Mutating a minibinder against PrtR

The binder covers a surface of loops and adjoining strands on PrtR, an HTH-type transcriptional regulator from Moraxellaceae. This surface mixes hydrophobic side chains with exposed backbone and charged groups.

Target sequence: MELKDRLKQSRKRAGKTQAEVAEAVKMSQPAYQALESGRNLKSSFLPLIANFLNVDPLWLTTGSESTPEKSNADISAMEVSIYQSGDPVPDGYVAIDYYDDVFVSAGNGYLNLEKPSNNKMLFPVDLIKECNVQPSATKVIHVRGESMFPKLKDGQAISIDMSARTIYDGEIYAFQVGDDTKIKYLFNWSDEGKGGFKAVSANPDKNQFPDEYYSPSKIESEGITILGQYWWKQVVKRVRR

Starting binder: DEEDREELEEKAEEYFRRNFPDDYDDETFEEFFDWVYYYFKKFGGIDVDSEEFEELLEYLGDHLLYLFRLRQ

In silico complex, binder last:
């Protein structure tokens, strides 16, 4: 299916004229017509056109054999709702365990996330796929403290994929050190030719949040475990009244 | 107070644009300013014309560069 065919199909499904599309994205009608006729094969307006016609911008611009409807992906799954276990999951969504009382960096010993939560958060399937997340191993928890400020803020809901435990430099991980849990930027680090890792806080206060080095012997002796890679955080703003 | 916040942001932005013109985007500046404002509150206010404030901006700028280098 060519770009011109995807455009025409999408526009007709939305019940719009070529003039209406052109006006909505502030391009000329002849320029829009050139896209629908196949005279032009590219336009910087295509993401705006996809948004106005309520279709997936990636599908519109590239054409996939699988043709997804526009999801709320351009909102980045900001529609978060509490979903109780046992309720039907709406089409196009995945339910992810939400632990509203679990905080990483809380200092309260081992995090037990193996028990399913009665509370869920719903995420669009397309976001899960786009972010390469394994939903069965993914959890939503909260941040405690200032170590990752301002990247991750105290009390903020975040999500980790607990199947993603390989350290890639500069990614954020939750991990267990003895009775403590921590969340930091992790980096592969070699001590005397042996593999370990370095943990770096986003917070610049090096007195309170110094860089930490975990040698292979320290990892073994202290039972250090990588819990999962961060992939998502909730962003909210207080409404002014 | 919001007037102090606005003055602080203006000074931080002047420093940021002067020192990081190639790395400037709104999200990076917002994180930089969040650090500046955090320390401003932690110290109970800072005179934006003081040497202490310039040292704070340099410290935070160095930290930003450190994080960028680690990600390269």
């Amino acid at each position: 299916m060519e770009l011109k065919d995807r455009l025409k199909q999408s526009r007709k499904r939305a019940g719009k004229t070529q003039a209406e599309v052109a006006e909505a994205v502030k391009m000329s009608q002849p320029a829009y017509q050139a896209l629908e006729s196949g005279r032009n094969l590219k336009s910087s307006f295509l993401p705006l056109i996809a948004n106005f016609l309520n279709v997936d911008p990636l599908w519109l611009t590239t054409g996939s054999e699988s043709t997804p409807e526009k999801s709320n992906a351009d909102i980045s799954a900001m529609e978060v709702s509490i979903y109780q276990s046992g309720d039907p999951v709406p089409d196009g969504y995945v339910a992810i365990d939400y632990y509203d009382d679990v905080f990483v960096s809380a200092g309260n010993g081992y995090l037990n996330l193996e028990k399913p939560s009665n509370n869920k958060m719903l995420f669009p399937v397309d976001l899960i796929k786009e972010c390469n997340v394994q939903p069965s191993a993914t959890k939503v928890i909260h941040v405690r403290g200032e170590s990752m400020f301002p990247k991750l803020k105290d009390g903020q809901a975040i999500s980790i994929d607990m199947s993603a435990r390989t350290i890639y430099d500069g990614e954020i991980y939750a991990f267990q050190v003895g009775d403590d849990t921590k969340i930091k930027y992790l980096f592969n680090w070699s001590d005397e030719g042996k593999g370990g890792f370095k943990a770096v806080s986003a917070n610049p206060d090096k007195n309170q949040f110094p860089d930490e080095y975990y040698s292979p012997s320290k990892i073994e002796s202290e039972g250090i475990t990588i819990l999962g890679q961060y992939w998502w955080k909730q962003v909210v703003k207080r409404v002014r009244r | 107070d919001e007037e102090d916040r606005e003055e602080l942001e203006e000074k931080a932005e002047e420093y940021f644009r002067r020192n990081f013109p190639d790395d400037y985007d709104d999200e990076t500046f917002e994180e930089f300013f969040d650090w500046v404002y955090y320390y401003f509150k932690k110290f109970g206010g800072i005179d934006v014309d003081s040497e202490e404030f310039e040292e704070l901006l340099e410290y935070l700028g160095d930290h930003l560069l450190y994080l960028f280098r680690l990600r390269q």

The 72-residue binder lays helix 2 against the target's F149 and P150, and helix 3 along its V200 to P204 stretch and nearby strands. Residue numbers above 72 always belong to the target. All structures and binding effects here are computed, not measured, and may be mistaken. Each step mutates the parent, the best design so far, and its mutations are dropped unless the variant becomes the new parent.

1. What do E31->S and Y66->A do? E31 rests on the target's P150, while Y66 hydrogen-bonds to K198 and D211. Result: Predicted affinity falls. The variant cannot be placed reliably on the target. Loss of the tyrosine's hydrogen bonds is a plausible cause, though E31->S may contribute.

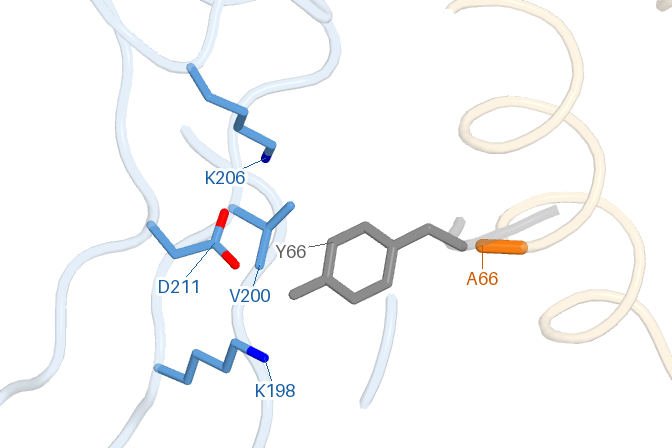
Y66->A overlaid on the parent's pose near K198 and D211, with the old side chain gray, the new one orange and target residues blue. Throughout, dashed lines are the polar contacts of just the one model drawn; a bond that most other predictions lack is treated as absent in the text.

2. How do H63->L and L67->M fare in helix 3? H63 hydrogen-bonds to the backbone of A202 and lies against P204; L67 only grazes V200, S201 and A202. Result: The predicted effect is negative. The pose is uncertain, but leucine cannot make histidine's hydrogen bond, which may matter.

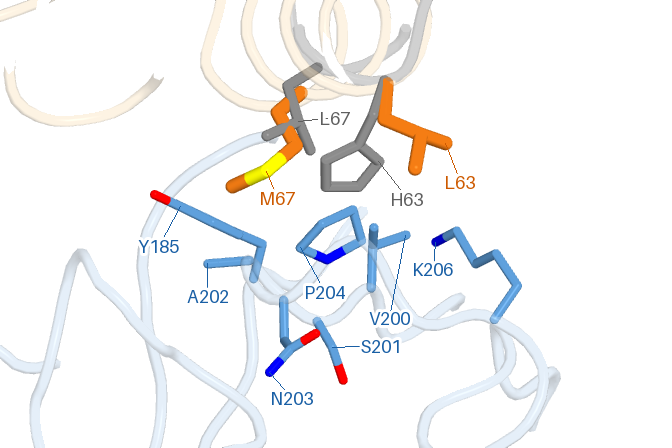
H63->L and L67->M overlaid on the parent's pose, near the target's V200, A202 and P204.

3. What follows from E2->Y and K42->R? E2 in helix 1 forms a salt bridge with R240, and K42 in helix 2 forms one with D205. Result: The variant is predicted to bind more weakly. No dependable pose emerges. Arginine keeps its position's charge and tyrosine does not, so a lost pairing with R240 is one possible reason.

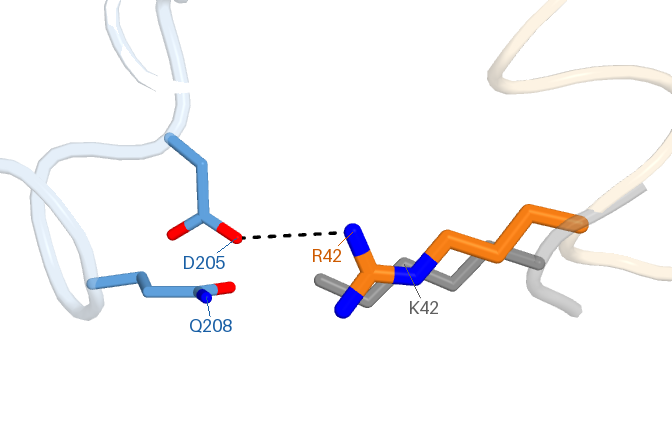
K42->R beside the target's D205 and Q208.

4. What happens with D34->M and Y38->E in helix 2? D34 touches F149 and P150 and pairs with K153; Y38 leans on F149. Result: Predicted affinity rises sharply, and this variant becomes the parent. E38 now makes the salt bridge to K153 and lies against F149 and P150, while M34 has no lasting contact. The binder shifts: Y39 settles onto F149 and P150, W35 gives up its packing and backbone hydrogen bond at F149 and reaches A202, and E31 leaves P150. Moving the acid one helical turn probably seats the helix better.

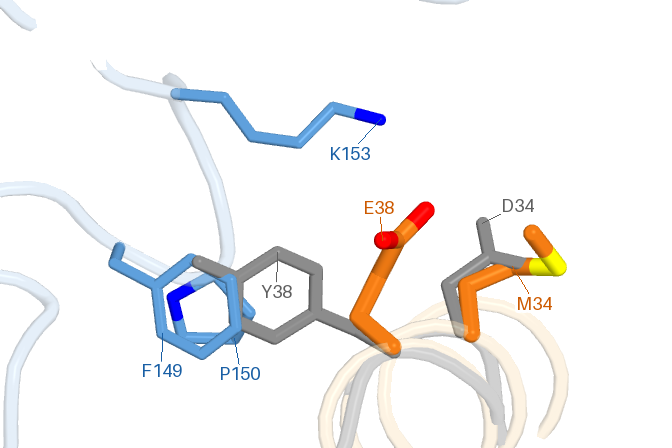
Y38->E and D34->M near the target's F149, P150 and K153, with the old binder overlaid on the new pose.

5. What about D1->S and L67->I? D1 makes no lasting contact, while L67 now nestles against Y185, F187 and V200 on the target's strands. Result: The pair is predicted to weaken binding greatly. No reliable pose is found. Isoleucine branches closer to the backbone than leucine and may fit this hydrophobic patch poorly.

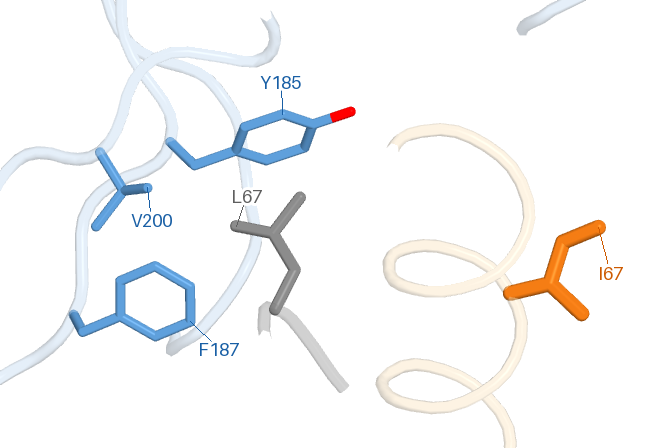
L67->I overlaid on the parent's pose, facing the target's Y185, F187 and V200.

6. How does the binder respond to Y39->R and H63->L? Y39 covers F149 and P150; H63 touches P204 and hydrogen-bonds to the backbone of S201 and A202. Result: Predicted affinity falls steeply. The binder's placement is unclear. Putting a charge against a nonpolar patch and removing the bonds to the backbone could both be costly.

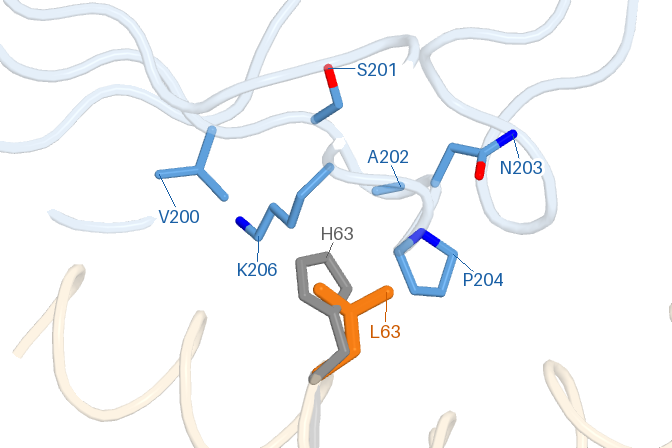
H63->L overlaid on the parent's pose, beside the target's S201, A202 and P204.

7. What if the same positions, facing F149 and P150 and the S201 to P204 loop, take Y39->V and H63->N? Result: The variant is predicted to bind much more weakly. V39 reaches F149 but not P150. N63 keeps the A202 bond and P204 contact and adds a hydrogen bond to K206, but loses the one to S201. The smaller side chains probably fit these loops less fully.

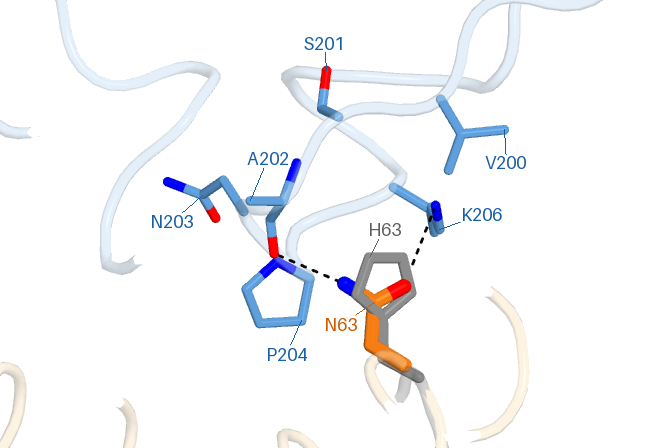
H63->N among the target's S201, A202, P204 and K206.

8. What comes of changing the aromatic rings with W35->F and Y39->W? W35 sits against P150 and A202, and Y39 against F149 and P150. Result: The predicted effect is negative. Both new rings keep those partners, W39 also reaches N203 and P204, and M34 meets P150. These broader contacts do not explain the decline.

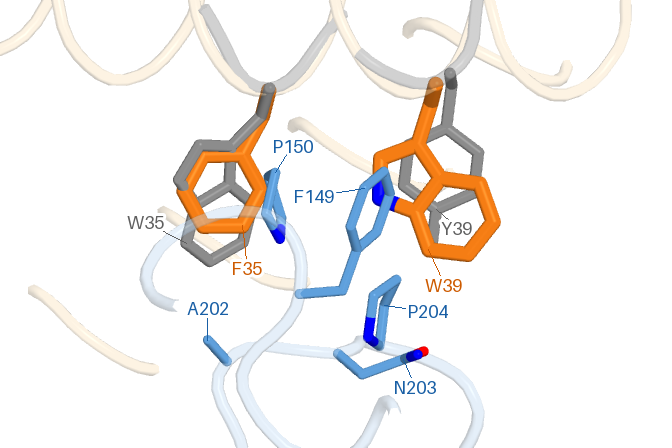
Y39->W and W35->F near the target's F149, P150, A202 and P204, with the old binder overlaid on the new pose.

9. What do E3->I and E38->Y do? E3 has no regular partner on the target; E38 touches F149 and P150 and pairs with K153. Result: Predicted affinity falls sharply. The restored tyrosine touches only F149. M34 gains F149 and P150, W35 trades A202 for P204, Y39 leaves F149, and E31 loses its salt bridge to K151. Since I3 also stays clear of the target, the acid at 38 is likely the important loss.

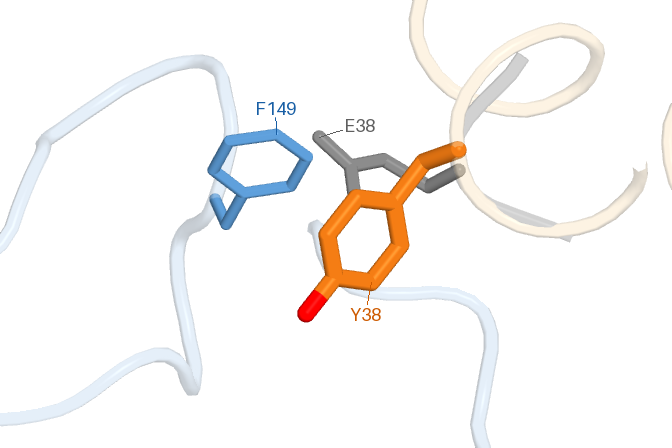
E38->Y beside the target's F149, with the old binder overlaid on the new pose.

10. How do Y39->W and Y66->L fare together? Y39 lies on F149 and P150, and Y66 hydrogen-bonds to K198 and D211. Result: They are predicted to weaken binding greatly. There is no trustworthy pose to inspect. Leucine cannot supply those hydrogen bonds, but W39, also present in step 8, may share the blame.

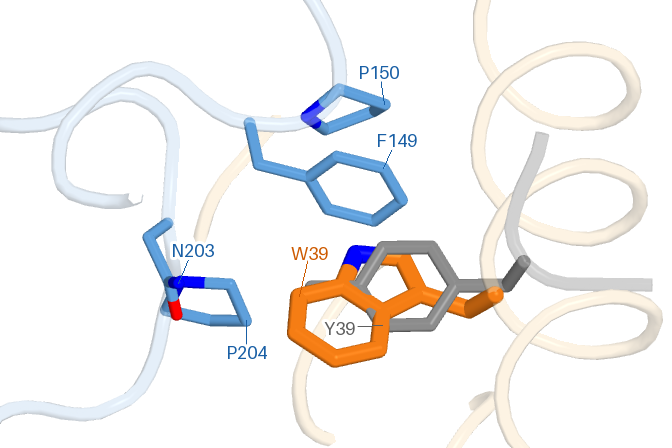
Y39->W with the target's F149, P150, N203 and P204.

11. What follows from E31->V and L67->V? E31 pairs with K151, and L67 contacts Y185, F187 and V200. Result: The predicted effect is strongly negative. The pose is unresolved. Valine removes the charge at 31, shortens the reach at 67 and is less suited to helices; any of these could contribute.

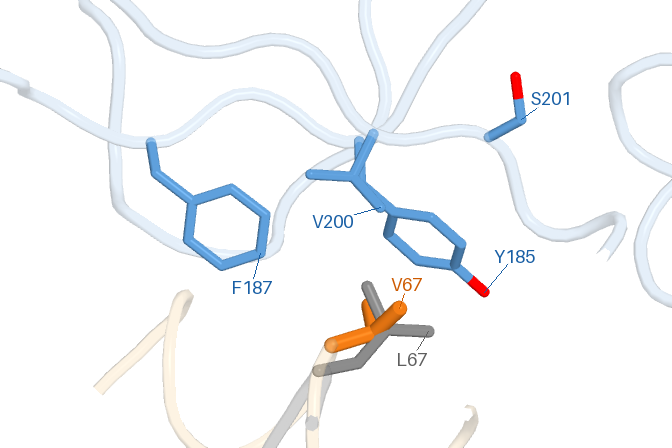
L67->V overlaid on the parent's pose, near the target's Y185, F187 and V200.

12. What happens with Y59->H and Y66->H in helix 3? Y59 rests on P204, while Y66 bonds to K198 and D211. Result: The variant is predicted to bind far more weakly. H59 holds no steady contact, and H66 only brushes K198. Histidine is probably too short to stand in for tyrosine at 66.

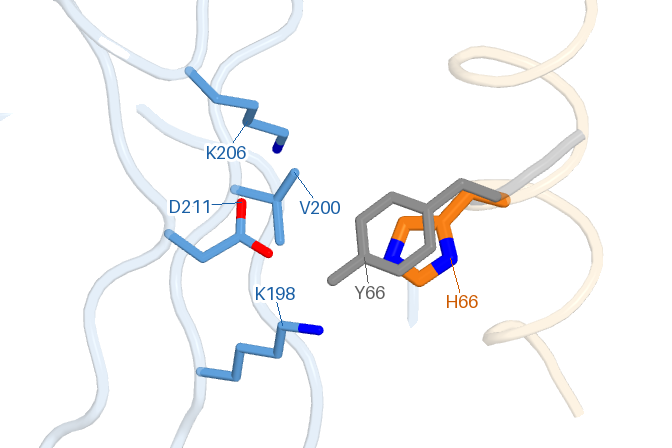
Y66->H near the target's K198, V200 and D211.

13. What does removing hydroxyls through Y39->F and Y66->F do? Y39 contacts F149 and P150; Y66 hydrogen-bonds to K198 and D211. Result: Predicted affinity falls steeply. The binder shifts, F39 keeps its partners and adds P204, and Y59 bonds to the P204 backbone. F66 merely skims K198, which points to the hydroxyl of Y66 as important, although it is not tested alone.

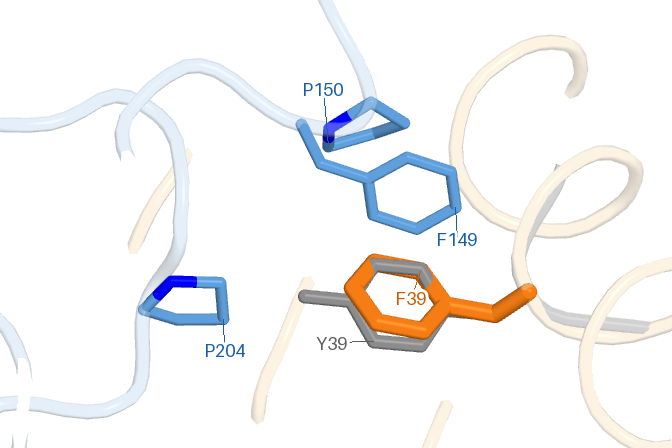
Y39->F near the target's F149, P150 and P204, with the old binder overlaid on the new pose.

14. What about Y59->K and R71->K? Y59 lies against P204, and R71, at the end of helix 3, touches G170. Result: The variant is predicted to bind more tightly and becomes the parent. K59 still rests on P204, K71 only grazes D169 and F187, and W35 gains contact with K151. Lysine's hydrocarbon stem seems enough at 59, but the contacts do not clearly explain the gain.

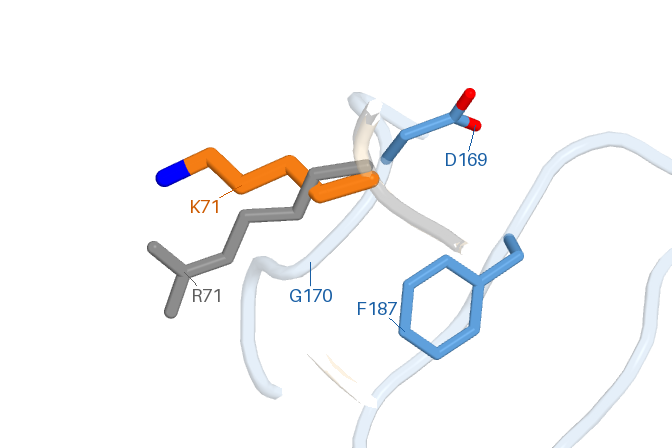
R71->K beside the target's D169, G170 and F187.

15. How does the binder respond to K42->Q and H63->K? K42 now pairs with E146 and touches F149; H63 bonds to the S201 and A202 backbone and lies on P204. Result: The predicted effect is strongly negative. Q42 keeps F149 but loses the salt bridge, K63 keeps S201 and P204 but loses the A202 bond, and E38 no longer packs against K153. The missing polar links are a likely cause.

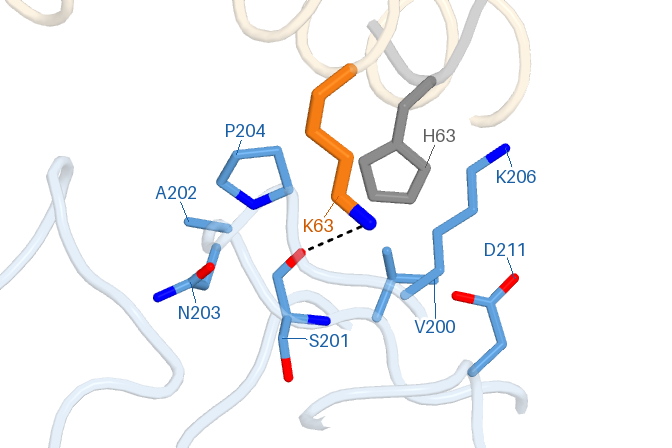
H63->K among the target's S201, A202, P204 and K206.

16. What comes of I46->D and L67->I? I46, in a binder loop, has no lasting target contact; L67 sits on Y185, F187 and V200. Result: The variant is predicted to bind much more weakly. It cannot be positioned with confidence. The echo of step 5 suggests that isoleucine suits position 67 poorly, though D46 might also disturb the binder's fold.

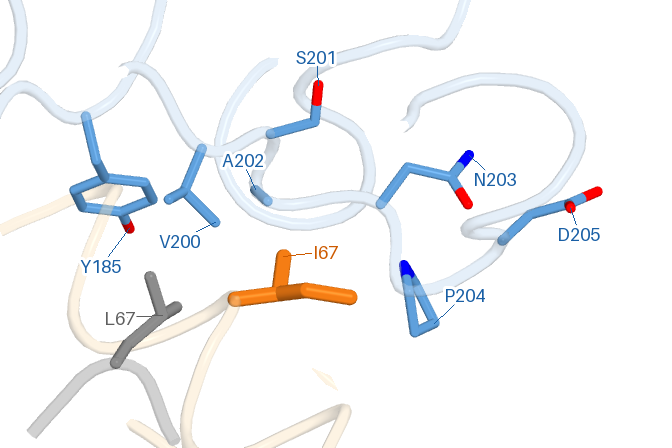
L67->I overlaid on the parent's pose, near the target's Y185, V200 and A202.

The best design comes from step 14. It carries D34->M, Y38->E, Y59->K and R71->K, has a confidently modelled interface, and is predicted to bind much more tightly than the starting binder.

Final binder: DEEDREELEEKAEEYFRRNFPDDYDDETFEEFFMWVYEYFKKFGGIDVDSEEFEELLEKLGDHLLYLFRLKQ

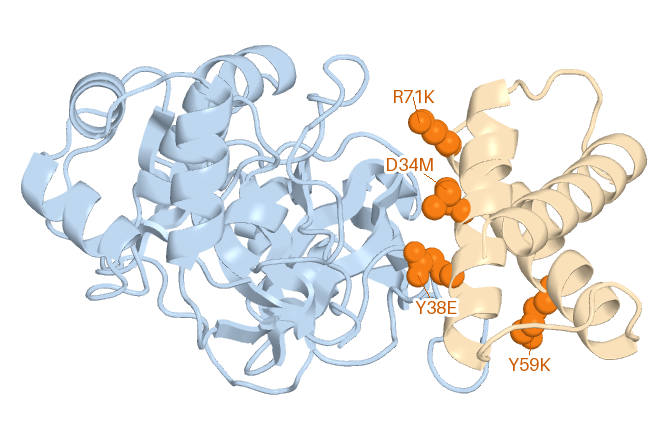
The final complex, with the target pale blue, the binder pale orange and side chains that differ from the start as orange spheres.

Because the mutations come in pairs, the preferences at single positions are inferences. On helix 2, the predictions favor glutamate at 38 to pair with the target's K153, with W35 and Y39 covering the region around F149 and P150. Complementary charges flank them, E31 for K151 and K42 for E146.

On helix 3, they favor histidine at 63 for the backbone of S201 and A202, tyrosine at 66 for K198 and D211, and leucine at 67 for the patch of Y185, F187 and V200. Lysines suit 59 and 71, and the untested L60 and L70 add hydrophobic contact. The predictions argue against removing the acid at 38 or the hydroxyl at 66, replacing Y39 or H63, and putting isoleucine or valine at 67.